The target is the Tlr1173 protein from Cyanophyceae.

Target sequence: MRHVNHTFLVDGGRWLLKGTWLEANQEPIPVTGRILVSYGQDDWFSMAAKITFADQVKPELLLQSRGKVELDEQVFTYVLQHSLLGRLEGEGWITPHAIVQQFILLGDVNRCTGFEHYWQLDANHYTLLSGIHNNHRLKHLLEATLERV

Starting minibinder sequence: MKLTDDEIFEKLRARYGDRLRRADFLEQVSLKFEMLDEAEEADSDNPTEIVLAVINSAGLGDRAYREWREPFGR

Folding the sequences together gives this model.
Amino acid sequence: MRHVNHTFLVDGGRWLLKGTWLEANQEPIPVTGRILVSYGQDDWFSMAAKITFADQVKPELLLQSRGKVELDEQVFTYVLQHSLLGRLEGEGWITPHAIVQQFILLGDVNRCTGFEHYWQLDANHYTLLSGIHNNHRLKHLLEATLERV
Amino acid sequence: MKLTDDEIFEKLRARYGDRLRRADFLEQVSLKFEMLDEAEEADSDNPTEIVLAVINSAGLGDRAYREWREPFGR
Repeated sequence: MRHVNHTFLVDGGRWLLKGTWLEANQEPIPVTGRILVSYGQDDWFSMAAKITFADQVKPELLLQSRGKVELDEQVFTYVLQHSLLGRLEGEGWITPHAIVQQFILLGDVNRCTGFEHYWQLDANHYTLLSGIHNNHRLKHLLEATLERV
Repeated sequence: MKLTDDEIFEKLRARYGDRLRRADFLEQVSLKFEMLDEAEEADSDNPTEIVLAVINSAGLGDRAYREWREPFGR
């Protein structure tokens, strides 16, 4: 039995991402994206995402993760392939209204790490704030909304 | 004339099955969204379910995840 009161990772679905990509000394770039979430047997999930930059210069971001939700469905671990960053490993916690994740880049001597915070607005909407650090410096942020479609 | 979801599944399986098996991790992301677009254009009632079924029929559900995880051990 699941103990969480929202379904982003544990119920399959399609999500539309709309937001803004931020880097230091750069103008904010609008982004759109699509997310496909599936939840399989034995509490495994997968997520695939494609994020497109409105400037049409930056390459699209392609992401795919797979992970396992642990007992009580309040914690999970995952691996993530990121088209910009490479292979990452992460963990997350699910609270009554949020999903909080952190991850590290595998094999990276520069200590690339990051975070993703999803806040549930209702059953079909989340906000997302994510960021990437490299050598303890914040390199970029993504601020977005997710809408189930 | 509208295809049924079973007909859409078979069309996607035929078109994408071998491509999925040969794709690397990031190419699989692109293929998943291509299949989703095609199912939506065909006016499927369950486009997500069809795409996931095609992925599973190509052996990429649990298998692809296990291949990712084994190098990290445990």

All structures here are computed, so every effect on binding is a prediction, not a measurement.

## Round 1

The starting binder, the first reference, receives D6R and L52W. Asp6 (helix 1) has no stable target contact, and Leu52 (helix 3) rests on target Ser38. It would seem that the pair leaves predicted affinity higher, and both changes enter the reference.

Arg6 makes no stable contact either, while Trp52 covers target Leu36, Ser38, Ser46 and Met47. A broad ring probably suits these strands, although neither change is tested alone.

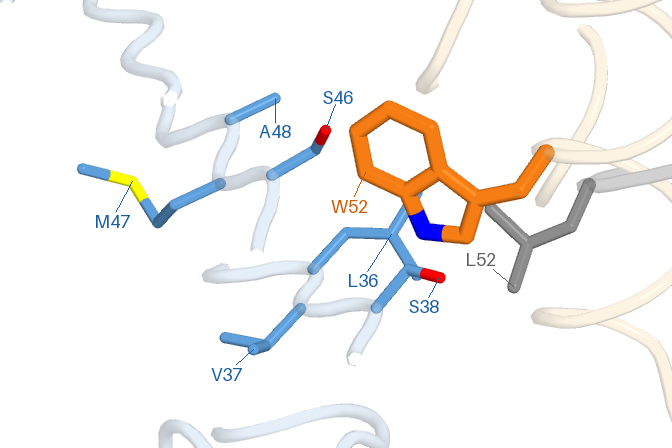
L52W, with the old side chain gray, the new one orange, and target residues including Leu36, Ser38 and Ser46 blue. Dashes in these pictures mark polar contacts in a single prediction; the description keeps to bonds found in a majority of the models.

## Round 2

P71A replaces a helix 4 proline that grazes target Arg87. The change likely makes the binder tighter than the reference in the model, and it is kept.

Ala71 lies against target Glu89, and binder Glu67 gains a salt bridge to target Arg87. Removing proline may let the helix end settle better.

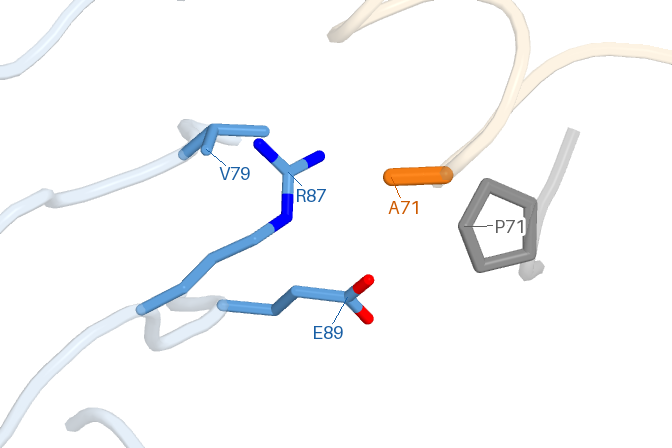
P71A beside target Val79, Arg87 and Glu89.

## Round 3

A71K and F72I alter helix 4, where both old residues touch target Glu89 and Phe72 also meets target Thr77 and Tyr78. Given these changes, the model expects diminished binding, and the reference stands.

Lys71 finds no lasting partner, and Ile72 touches target Leu106 instead. Losing the original packing at this helix end is a plausible cause.

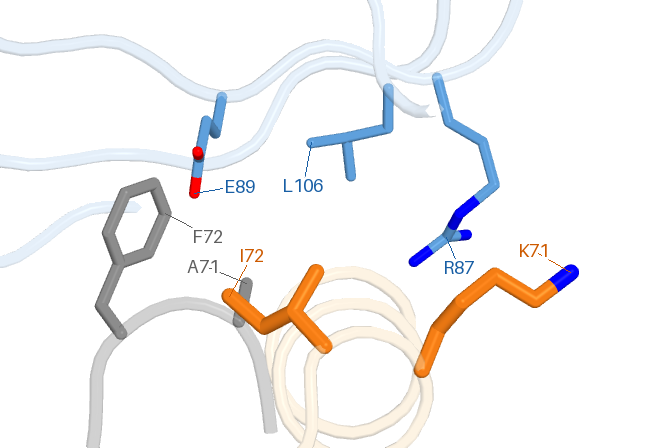
A71K and F72I near target Arg87, Glu89 and Leu106, with the old binder superposed on the new pose.

## Round 4

F25S and F33I in helix 2 accompany E67Y in helix 4. Phe25 contacts target Gln81 to Ser83, Phe33 spans target Arg34 to Leu36 and Ala48 to Lys50, and Glu67 pairs with target Arg87. With these changes, predicted affinity falls sharply, and none is kept.

The binder shifts. Ser25 hydrogen-bonds to target Gln64, but Ile33 retains only target Arg34 and Lys50, and Tyr67 loses the salt bridge. Any of the three could contribute.

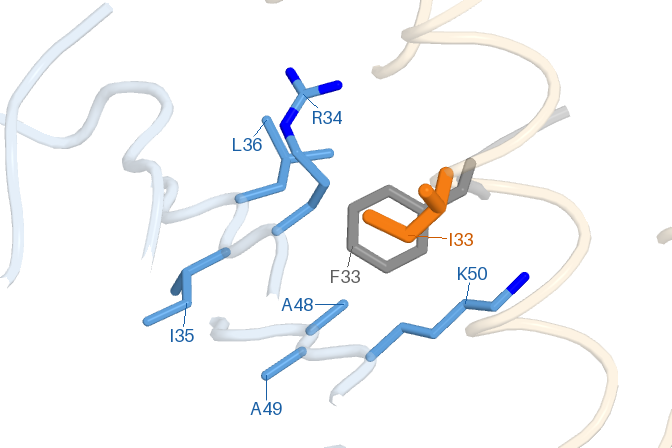
F33I against target Arg34 to Leu36 and Ala48 to Lys50.

## Round 5

D37E lengthens the helix 2 acid paired with target Arg34, and F72L removes the ring on target Thr77, Tyr78 and Glu89. The variant is predicted to bind less strongly than the reference and is dropped.

Glu37 pairs with target Lys50 instead, while Leu72 holds no stable contact. Leucine may lack the flat surface that this patch favors.

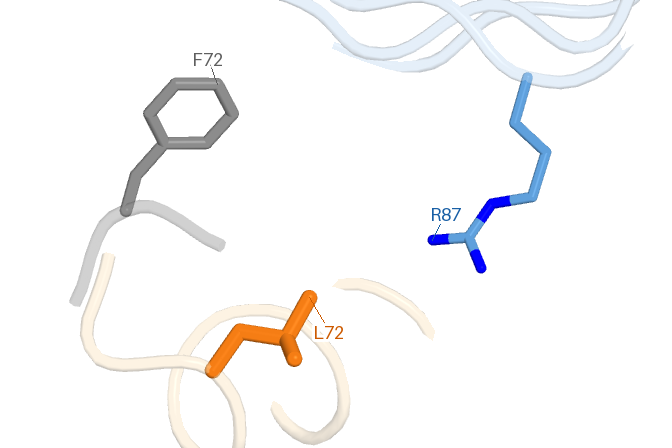
F72L near target Arg87, with the old binder superposed on the new pose.

## Round 6

L26W enlarges a helix 2 residue touching target Leu62 and Ser83. It would seem that this leaves computed affinity much lower, so leucine stays.

Trp26 touches the same residues, so the contacts do not explain the loss.

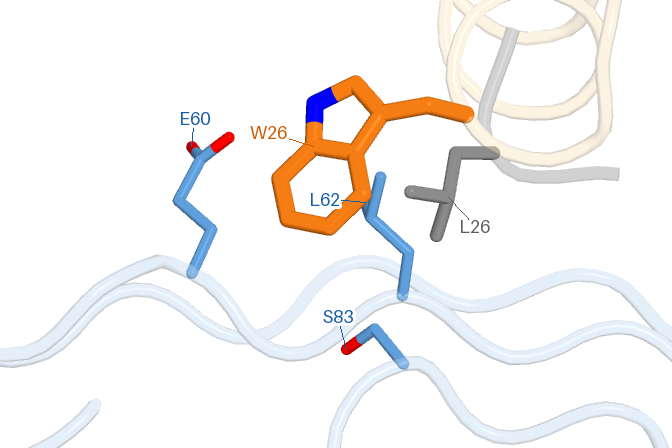
L26W beside target Glu60, Leu62 and Ser83.

## Round 7

F25I and V29M alter helix 2, where Phe25 meets target Gln81 to Ser83 and Val29 sits on target Leu62 and Gln64. Together they likely make a looser binder in the model, and both are discarded.

Ile25 keeps only target Gln81. Met29 adds target Leu63 and Gln81, but binder Gln28 loses its hydrogen bond to target Gln64, and binder Leu26 leaves target Leu62. The longer methionine may displace its neighbors.

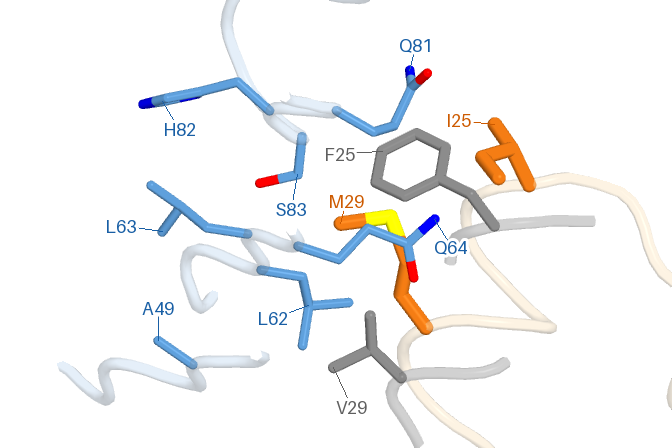
F25I and V29M near target Leu62, Gln64 and Gln81.

## Round 8

Q28R replaces a helix 2 glutamine hydrogen-bonded to target Gln64, and A71G removes the methyl group touching target Glu89. Given both, the model expects greatly diminished binding, and the reference stands.

The binder repositions, with Arg28 only brushing target Gln64, Gly71 making no stable contact, and Glu67 losing its salt bridge. The lost bonds and glycine's tendency to loosen helices may both matter.

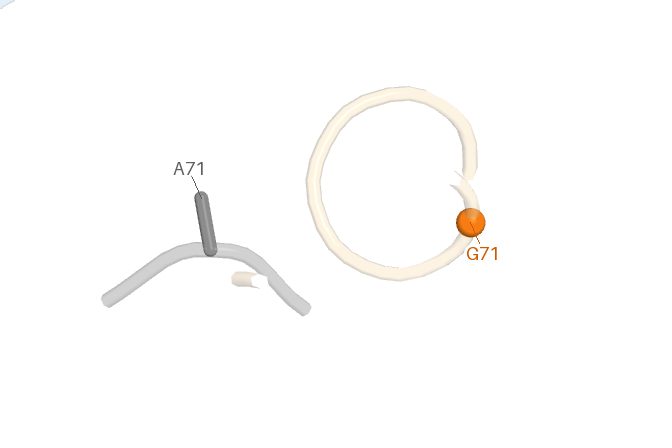
A71G, with the old binder superposed on the new pose and no target residue near enough to draw.

## Round 9

L36A shortens binder Leu36 (helix 2), which touches target Arg14 and the target's own Leu36. With this change, predicted affinity falls, so leucine is retained.

Ala36 still meets target Leu36 but no longer reaches target Arg14, suggesting that the longer side chain supplies useful packing.

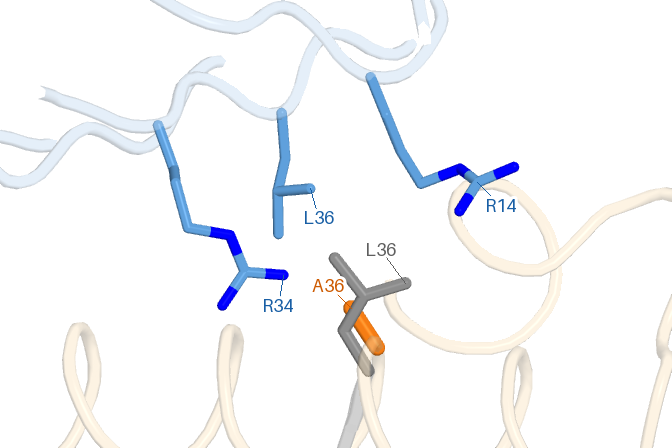
L36A beside target Arg14, Arg34 and Leu36.

## Round 10

L26I and E38L in helix 2 accompany Y65K in helix 4. Leu26 touches target Leu62 and Ser83, Glu38 has no lasting target partner, and Tyr65 leans on target Trp44. The variant is predicted to bind more strongly and becomes the reference.

Ile26 keeps only target Leu62, Leu38 stays off the interface, and Lys65 still meets target Trp44. These contacts offer no clear reason for the gain.

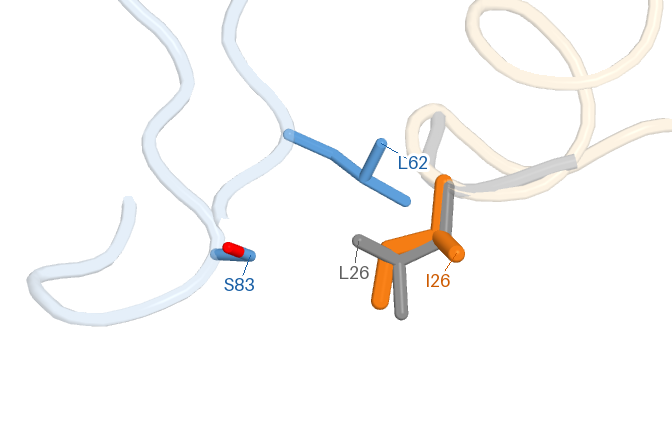
L26I beside target Leu62 and Ser83.

## Round 11

V29R, F33A and D37A all lie in helix 2. Val29 touches target Leu62 and Gln64, Phe33 spans the strands around target Ile35 and Ala49, and Asp37 pairs with target Arg34. It would seem that the changes leave predicted affinity far lower, and they are dropped.

The model cannot place this binder reliably, so new contacts are unknown. Putting a long, charged residue in a packed site while removing a ring and a salt bridge probably undermines the interface.

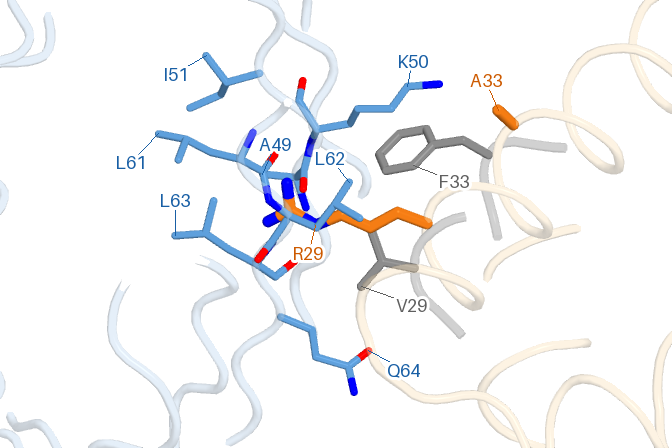
V29R and F33A near target Ala49, Lys50, Leu62 and Gln64, with the variant superposed on the earlier pose.

## Round 12

I26K and V29W replace two helix 2 residues that touch target Leu62, with Val29 also on target Gln64. The pair likely makes a much looser binder in the model and is discarded.

No dependable binding geometry emerges. Charge at position 26 and bulk at 29 may both fit poorly around the target's nonpolar leucine.

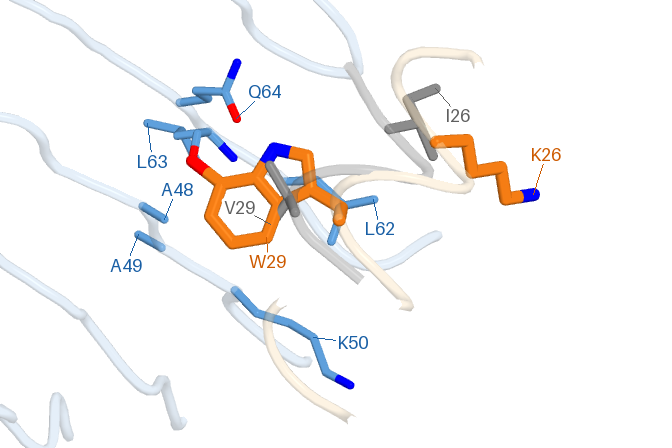
I26K and V29W near target Ala48 to Lys50 and Leu62 to Gln64.

## Round 13

F33L replaces the ring spanning target Arg34 to Leu36 and Ala48 to Lys50, and D37E extends the partner of target Arg34. Given these changes, the model expects diminished binding, and neither is kept.

Leu33 reaches only target Ala49 and Lys50, and Glu37 has no stable partner. Like isoleucine, leucine seems too small to cover both strands, though the lost salt bridge may also count.

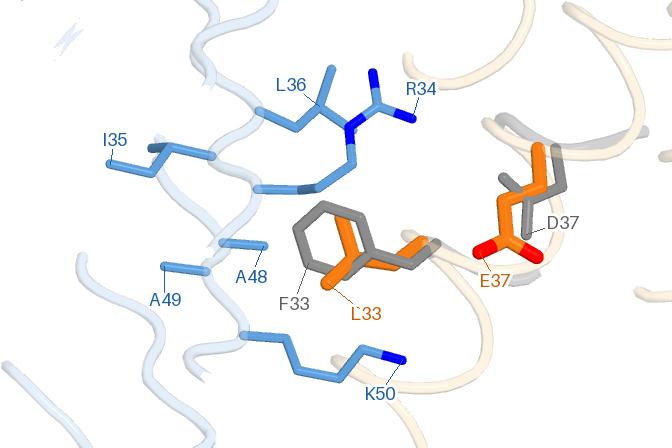
F33L and D37E near target Arg34, Ala49 and Lys50.

## Round 14

F25P and W52F alter helices 2 and 3. Phe25 touches target Gln64 and Gln81 to Ser83. Trp52 covers target Leu36 to Ser38 and Ser46, hydrogen-bonding to the backbone of target Val37. With these changes, predicted affinity rises, and both are carried forward.

Phe52 keeps that packing without the hydrogen bond, which thus appears dispensable. Pro25 touches target Gln81 and makes a backbone hydrogen bond to target Gln64, while binder Ile26 gains target Gln81 and His82. Proline may seat this part of helix 2 better, but its effect is not isolated.

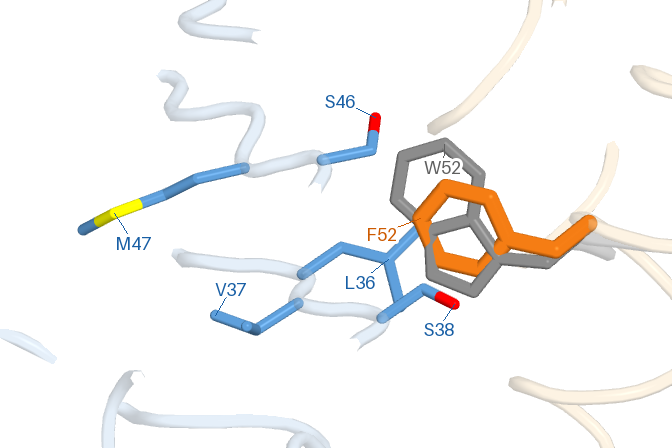
W52F against target Leu36 to Ser38, Ser46 and Met47.

## Round 15

V29Q replaces the valine on target Leu62 and Gln64, and F72W enlarges the ring on target Thr77, Tyr78 and Glu89. The variant is predicted to bind far less strongly than the reference and is dropped.

Gln29 and Trp72 hydrogen-bond to the backbones of target Leu63 and Tyr78, respectively. However, binder Pro25 loses its hydrogen bond, and binder Ile26 leaves target Leu62 and Gln81. The new bonds apparently cannot offset disturbed packing along helix 2.

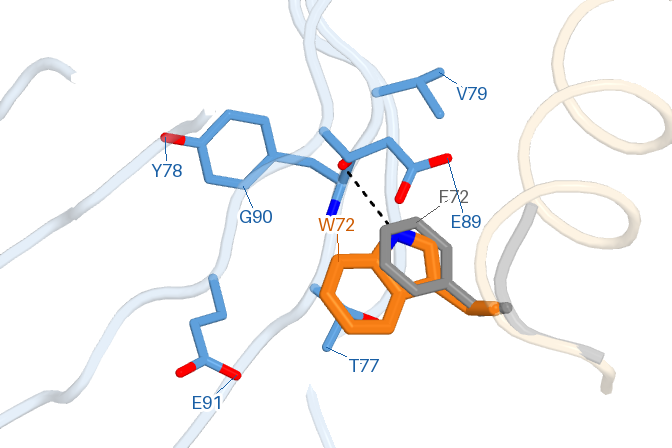
F72W near target Thr77, Tyr78, Glu89 and Gly90.

## Round 16

A64M and E67R alter helix 4. Ala64 touches target Arg66, while Glu67 meets target Val79, hydrogen-bonds to target Gln81 and pairs with target Arg87. It would seem that the changes leave computed affinity lower, so the reference stands.

Met64 adds target Ser65. Arg67 keeps the same neighbors but puts positive charge beside target Arg87, probably turning attraction into repulsion.

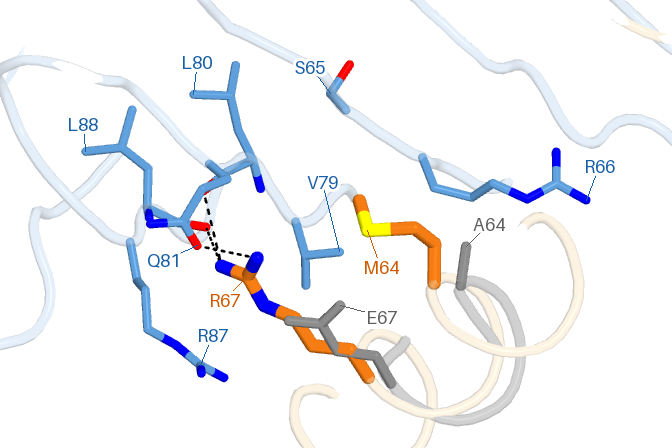
A64M and E67R near target Ser65, Arg66, Gln81 and Arg87.

## Final design

The best design comes from round 14 and is predicted to bind far better than the start. It carries D6R, F25P, L26I, E38L, L52F, Y65K and P71A.

Final sequence: MKLTDREIFEKLRARYGDRLRRADPIEQVSLKFEMLDLAEEADSDNPTEIVFAVINSAGLGDRAKREWREAFGR

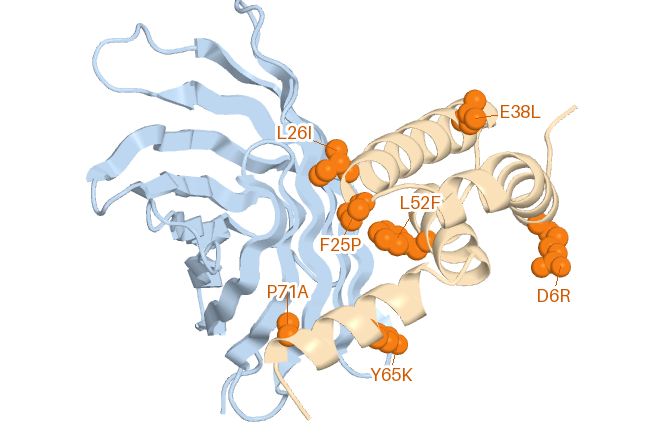
The final complex, with the target pale blue, the binder pale orange, and side chains differing from the start as orange spheres.

The predictions favor close packing across the target's strands, though most evidence comes from combined changes. On the binder, this means compact nonpolar residues at 25, 26 and 29, leucine at 36, alanine at 71, phenylalanine at 33 and 72, and an aromatic ring at 52. The favored polar contacts join binder Gln28 to target Gln64, and the binder's acids to the target's arginines: Asp37 to Arg34, Glu40 to Arg14 and Arg34, and Glu67 to Arg87.

The predictions disfavor bulk or charge at binder positions 26 and 29, smaller side chains at 33, 36 and 72, and positive charge facing target Arg87.